The target was a Roadblock/LAMTOR2 domain-containing protein from the TACK group.

Target sequence: MAIDYEFIYTFSEELLNLDSSLRWIGISNKYGVLINVEQREGLKPLMSEEESEEYAAAAVSRYRTRVKFQSKIGKLNYAVGRYENVTRITVPISNDYFLLLTIDKEKNYDDLINKMIIPFITKNRNKFHFENLND

Starting nanobody sequence: QVQLQESGGGLVQPGGSLRLSCAASGSISSIIAMGWYRQDPGKGRELVALILGSGRLRYAGSVKGRFTISRDNAKNTVYLEMSSLKPEDTAVYYCNAFIVIRSGRLDEFWGQGTQVTVSS

All structures and outcomes here were predicted by a model, and none was measured experimentally.

The first mutant, R105G+L106G in the binder's CDR3, was predicted to impair binding severely. Arg105 had rested against target Ala2 and Leu133, while Leu106 had touched target Tyr5 and Ile35 and formed a backbone hydrogen bond with Ile3. No reliable pose emerged with the glycines. Lost packing and a floppier loop were plausible causes, though neither change could be blamed individually.

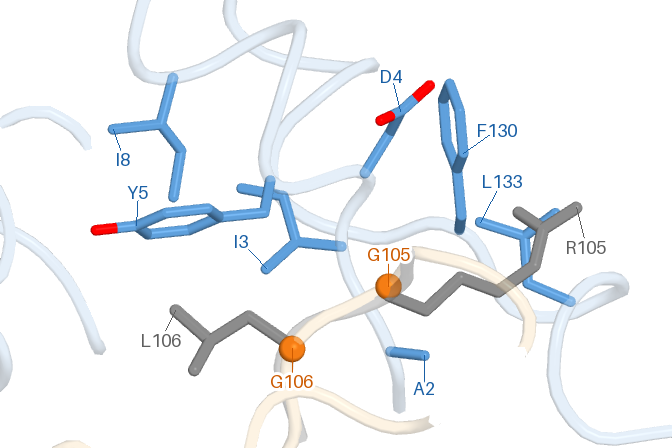
R105G+L106G laid onto the earlier pose near target Ala2, Ile3, Tyr5 and Leu133, with old side chains gray, new ones orange and target residues blue. Only one of the repeated predictions is pictured each time, with dashes for its possible hydrogen bonds; the text counts only contacts that most of the models share.

With V100I, also in CDR3, the modelled interaction got weaker. Binder Val100 had sat against Tyr5 on a target helix, and the mutant could not be placed with confidence. Perhaps there was little room for another carbon. The starting design remained the incumbent.

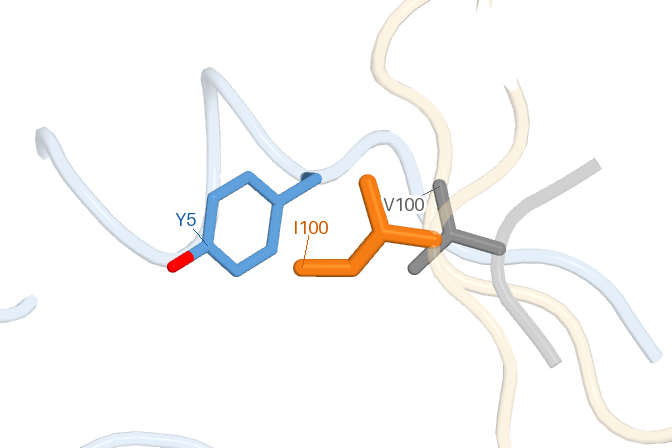
V100I beside target Tyr5.

R56I, in CDR2, had a large positive predicted effect and became the incumbent. Arginine had lain against the target's helical Glu50 and Glu53 without forming a salt bridge, and isoleucine settled against Glu49 and Glu50. A compact hydrophobic group may have suited the carbon stems of these glutamates better than a long, flexible cation.

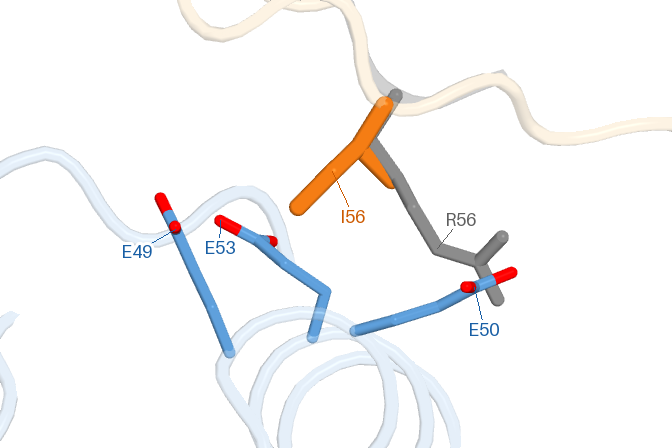
R56I with target Glu49, Glu50 and Glu53.

Nearby in CDR2, R58S made the modelled interaction much weaker. The incumbent's Arg58 had hydrogen-bonded to the backbone of target Tyr31 and Gly32 and formed a salt bridge with Glu53. Serine was presumably too short to span that surface, and the mutant had no dependable pose.

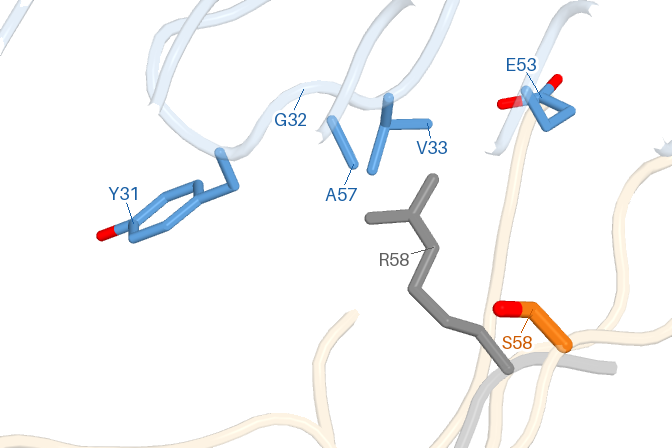
R58S near target Tyr31, Gly32 and Glu53.

The CDR3 change R105F was predicted to improve binding. Arginine had engaged only target Ala2, through packing and a hydrogen bond to its backbone. Phenylalanine gave up that bond but spread across the target's loop residues Ala2, Ile3, Asp4 and Phe130, and the broader contact probably repaid the loss. The incumbent now carried R56I+R105F.

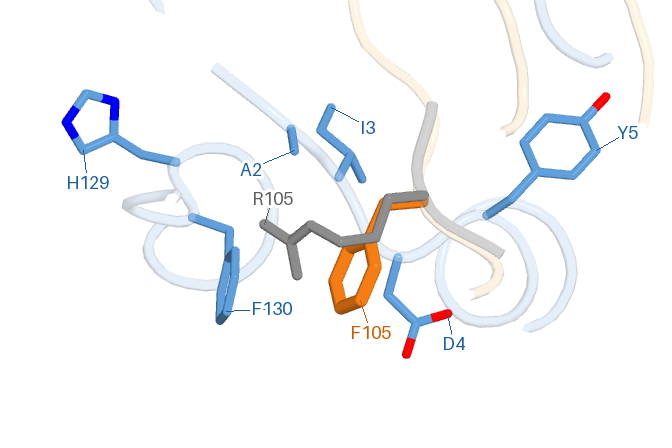
R105F among target Ala2, Ile3, Asp4 and Phe130.

L57K+F105L, spanning CDR2 and CDR3, left predicted binding essentially unchanged and was not kept. Binder position 57 made no lasting contact with either side chain. Leu105 retained target Ala2 and Asp4 but lost Ile3 and Phe130, a smaller footprint that seemed tolerable in this pairing.

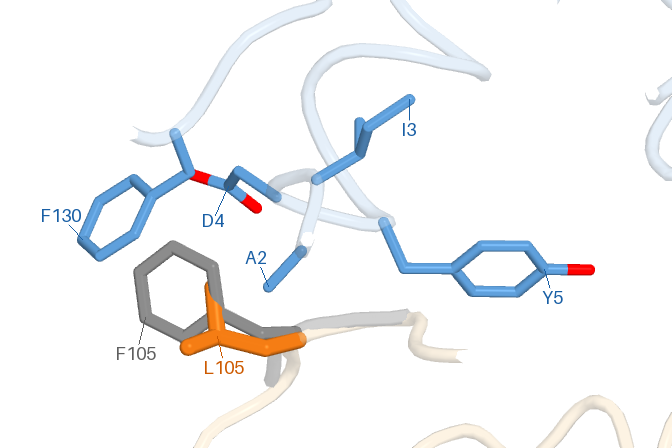
F105L with target Ala2, Ile3, Asp4 and Phe130.

For the CDR2 pair L52K+L57K, the predicted effect was neutral, and the incumbent stayed. Lys52 preserved leucine's contacts with target Val33 and Glu53, adding a salt bridge to Glu53 and a hydrogen bond to the Leu34 backbone. Elsewhere in the binder, Ile56 reached that glutamate, Arg58 lost its salt bridge to it, and position 57 remained unengaged. Gains and losses may have cancelled.

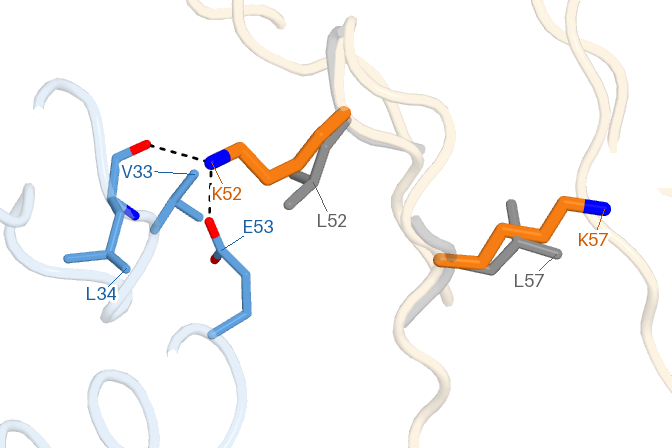
L52K+L57K with target Val33, Leu34 and Glu53.

R58Y was predicted to impair binding greatly. Tyrosine traded arginine's bonds to target Tyr31, Gly32 and Glu53 for hydrogen bonds to the backbone of Glu50 and Glu54 and packing against Glu53 and Glu54. Binder Leu106 gained target Ile8, but binder Glu108 lost its hold on Tyr31. Together with the serine result, this suggested that arginine's reach or charge mattered beside the acidic helix.

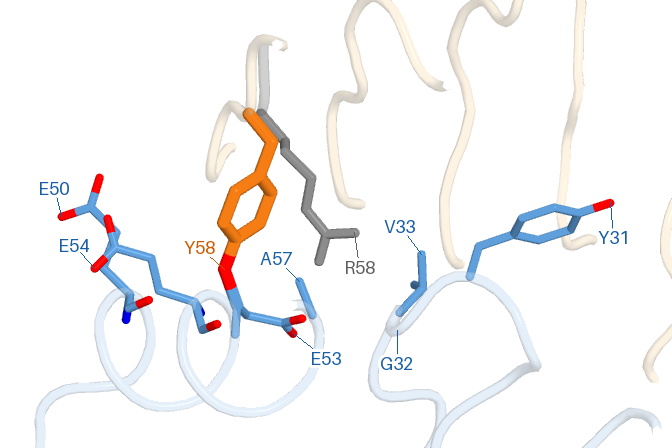
R58Y among target Tyr31, Gly32, Glu50, Glu53 and Glu54.

The predicted effect of L52D was strongly negative. Binder Leu52 had leaned on target Val33 and Glu53, whereas the mutant yielded no trustworthy pose. Aspartate likely sacrificed nonpolar contact while bringing a repelling charge toward the glutamate.

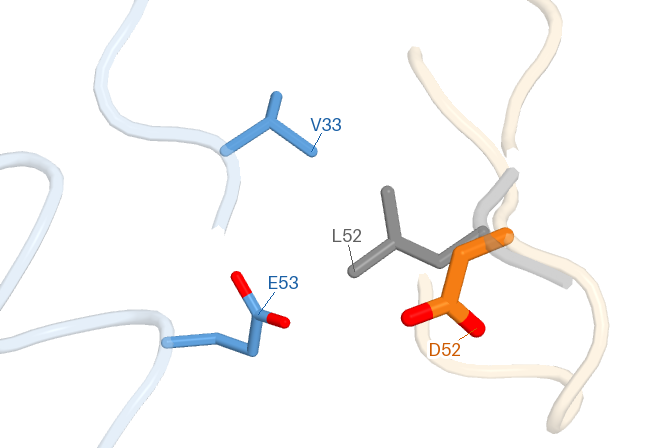
L52D superimposed on the earlier pose, beside target Val33 and Glu53.

In CDR3, D107L made no appreciable difference to the modelled interaction. Leucine touched target Ala2 just as aspartate had, so the negative charge appeared dispensable.

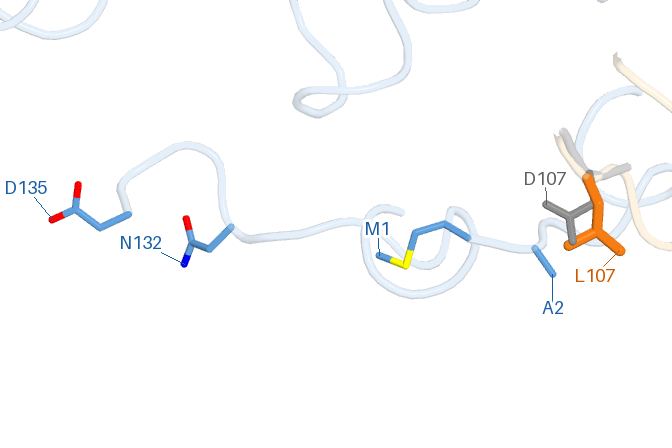
D107L near target Met1 and Ala2.

A polar alternative, D107Q, also left predicted binding about level. Glutamine maintained the contact with target Ala2, suggesting that polarity mattered little here. Neither replacement was carried forward.

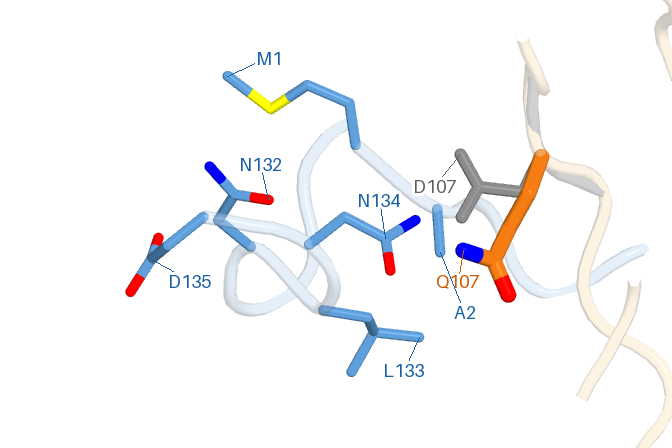
D107Q with target Met1, Ala2 and Leu133.

S54L, in CDR2, weakened the modelled interaction. Serine and leucine both merely grazed target Glu49, so the contacts offered no explanation.

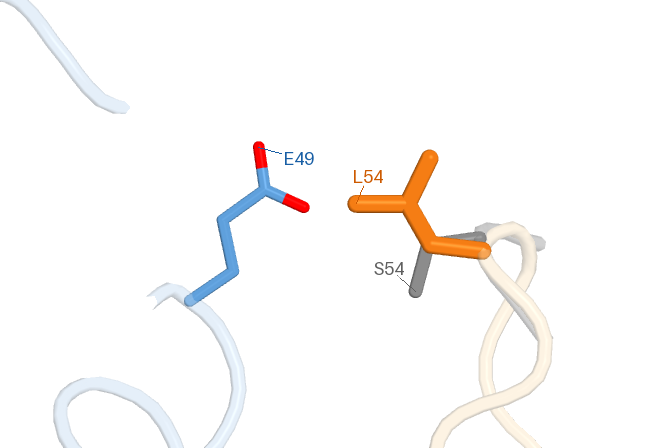
S54L beside target Glu49.

The combination L52K+F105L had a neutral predicted effect and was set aside. Binder Lys52 again bonded to target Glu53 and the Leu34 backbone, while Leu105 gave up target Ile3 and Phe130. Binder Ile56 gained contact with Glu53, but Arg58 lost its salt bridge and Glu108 stopped packing against target Tyr31. Again, the exchanges seemed to balance.

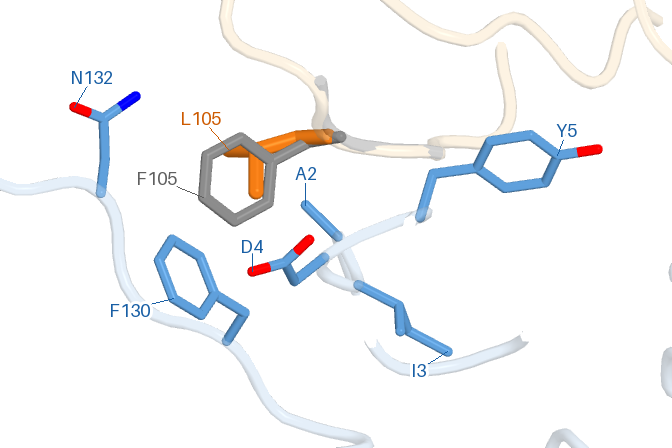
F105L near target Ala2, Ile3, Asp4 and Phe130.

With D107Y, the modelled interaction became far weaker. Tyrosine kept the contact with target Ala2 and even added a hydrogen bond to the backbone of Leu133, so the contacts did not account for the decline. Since leucine and glutamine had been tolerated, the bulky, rigid ring may have fitted poorly near the target's chain ends.

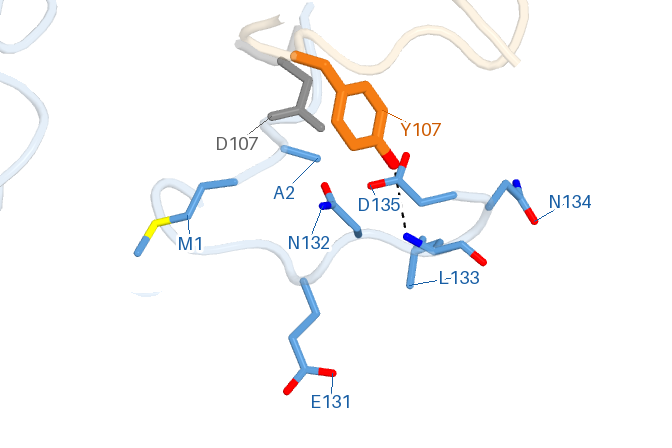
D107Y among target Met1, Ala2 and Leu133.

L52G was predicted to impair binding. Where leucine had packed against target Val33 and Glu53, glycine only brushed Val33, and binder Arg58 lost its salt bridge with nothing to replace it. Position 52 apparently needed a substantial side chain compatible with the neighbouring acid.

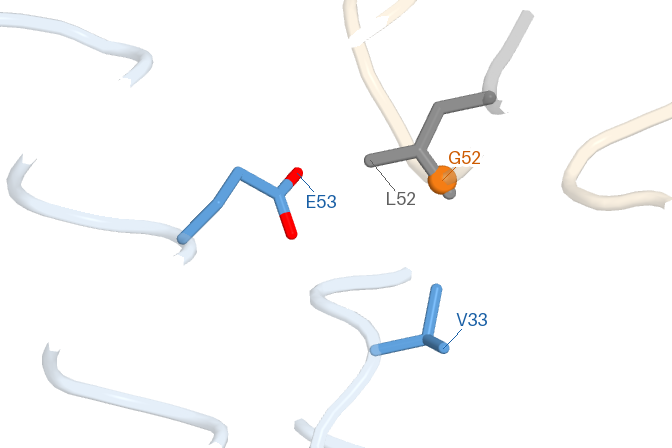
L52G with target Val33 and Glu53.

For E108V, in CDR3, the predicted effect was negative. Glutamate had both packed against and hydrogen-bonded to Tyr31 in a target loop. Valine, shorter and lacking a polar group, made no persistent contact, which probably explained the cost.

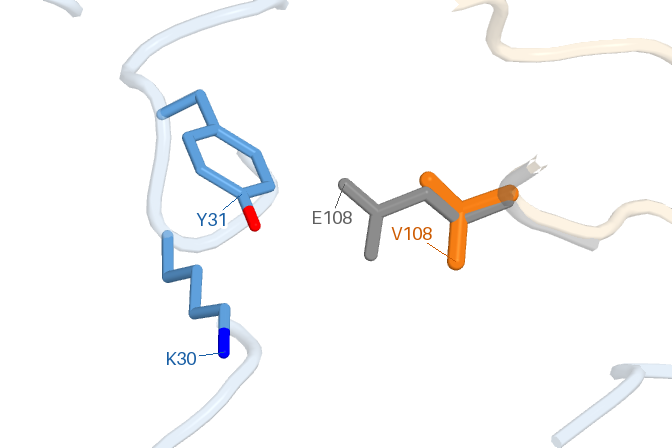
E108V beside target Lys30 and Tyr31.

L52K+F98I, joining changes in CDR2 and CDR3, made the modelled interaction stronger and became the incumbent. Lys52 formed its familiar bonds to target Leu34 and Glu53. Binder Phe98 had contacted target Asn29 and Tyr31, whereas Ile98 met the hydrophobic Val33 and Ile35. Binder Leu50, Leu106 and Trp110 gained target Val33, Ile8 and Tyr31, respectively, although Arg58 lost its hydrogen bonds and salt bridge. Closer nonpolar packing may have outweighed those losses. Earlier pairs containing L52K had been neutral, but F98I was never tried alone, so the credit belonged to the combination.

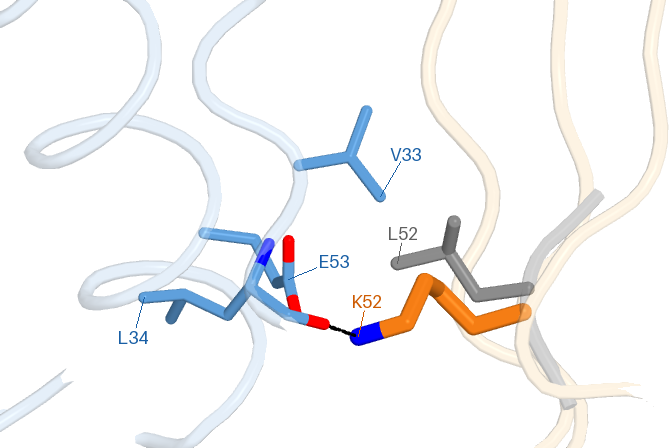
L52K with target Val33, Leu34 and Glu53.

V100A was predicted to impair binding relative to this new incumbent. Alanine still touched target Tyr5, but presumably covered less of its ring. Since the larger isoleucine had also fared worse, valine seemed the closest fit of the three.

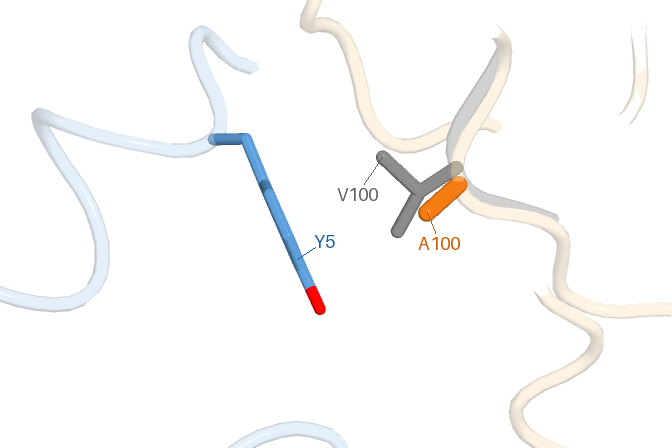
V100A beside target Tyr5.

The best design overall was therefore L52K+R56I+F98I+R105F, with a confidently modelled interface and predicted binding far better than at the start.

Final sequence: QVQLQESGGGLVQPGGSLRLSCAASGSISSIIAMGWYRQDPGKGRELVALIKGSGILRYAGSVKGRFTISRDNAKNTVYLEMSSLKPEDTAVYYCNAIIVIRSGFLDEFWGQGTQVTVSS

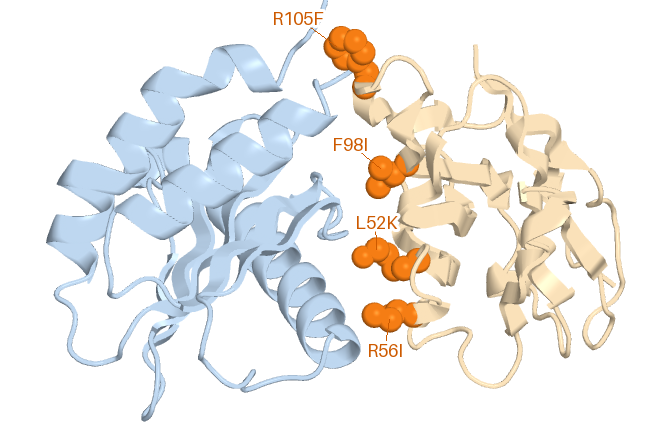
The whole final complex, with the target pale blue, the binder pale orange and side chains differing from the start as orange spheres.

Taken together, the predictions favored a binder with a largely hydrophobic CDR3 laid along the target's N-terminal segment. Binder Gly104 and Leu106 supplied backbone hydrogen bonds to target Tyr5 and Ile3, and a medium-sized Val100 met the Tyr5 ring. Binder position 105 preferred phenylalanine to arginine, with leucine tolerated in paired changes. Binder Ile98 and Leu50 together covered target Val33 and Ile35, while framework Tyr37 and Trp110 met target Tyr31.

Along the target's acidic helix, the predictions favored a mixed CDR2: hydrophobic isoleucine at 56, lysine at 52 when paired with Ile98, and arginine retained at 58, although it ultimately only packed against target Glu53. On the binder, they argued against glycines at 105 and 106 together, aspartate or glycine at 52, leucine at 54, serine or tyrosine at 58, resizing Val100, tyrosine at 107 and valine at 108. An extra hydrogen bond alone was no guarantee of stronger predicted binding.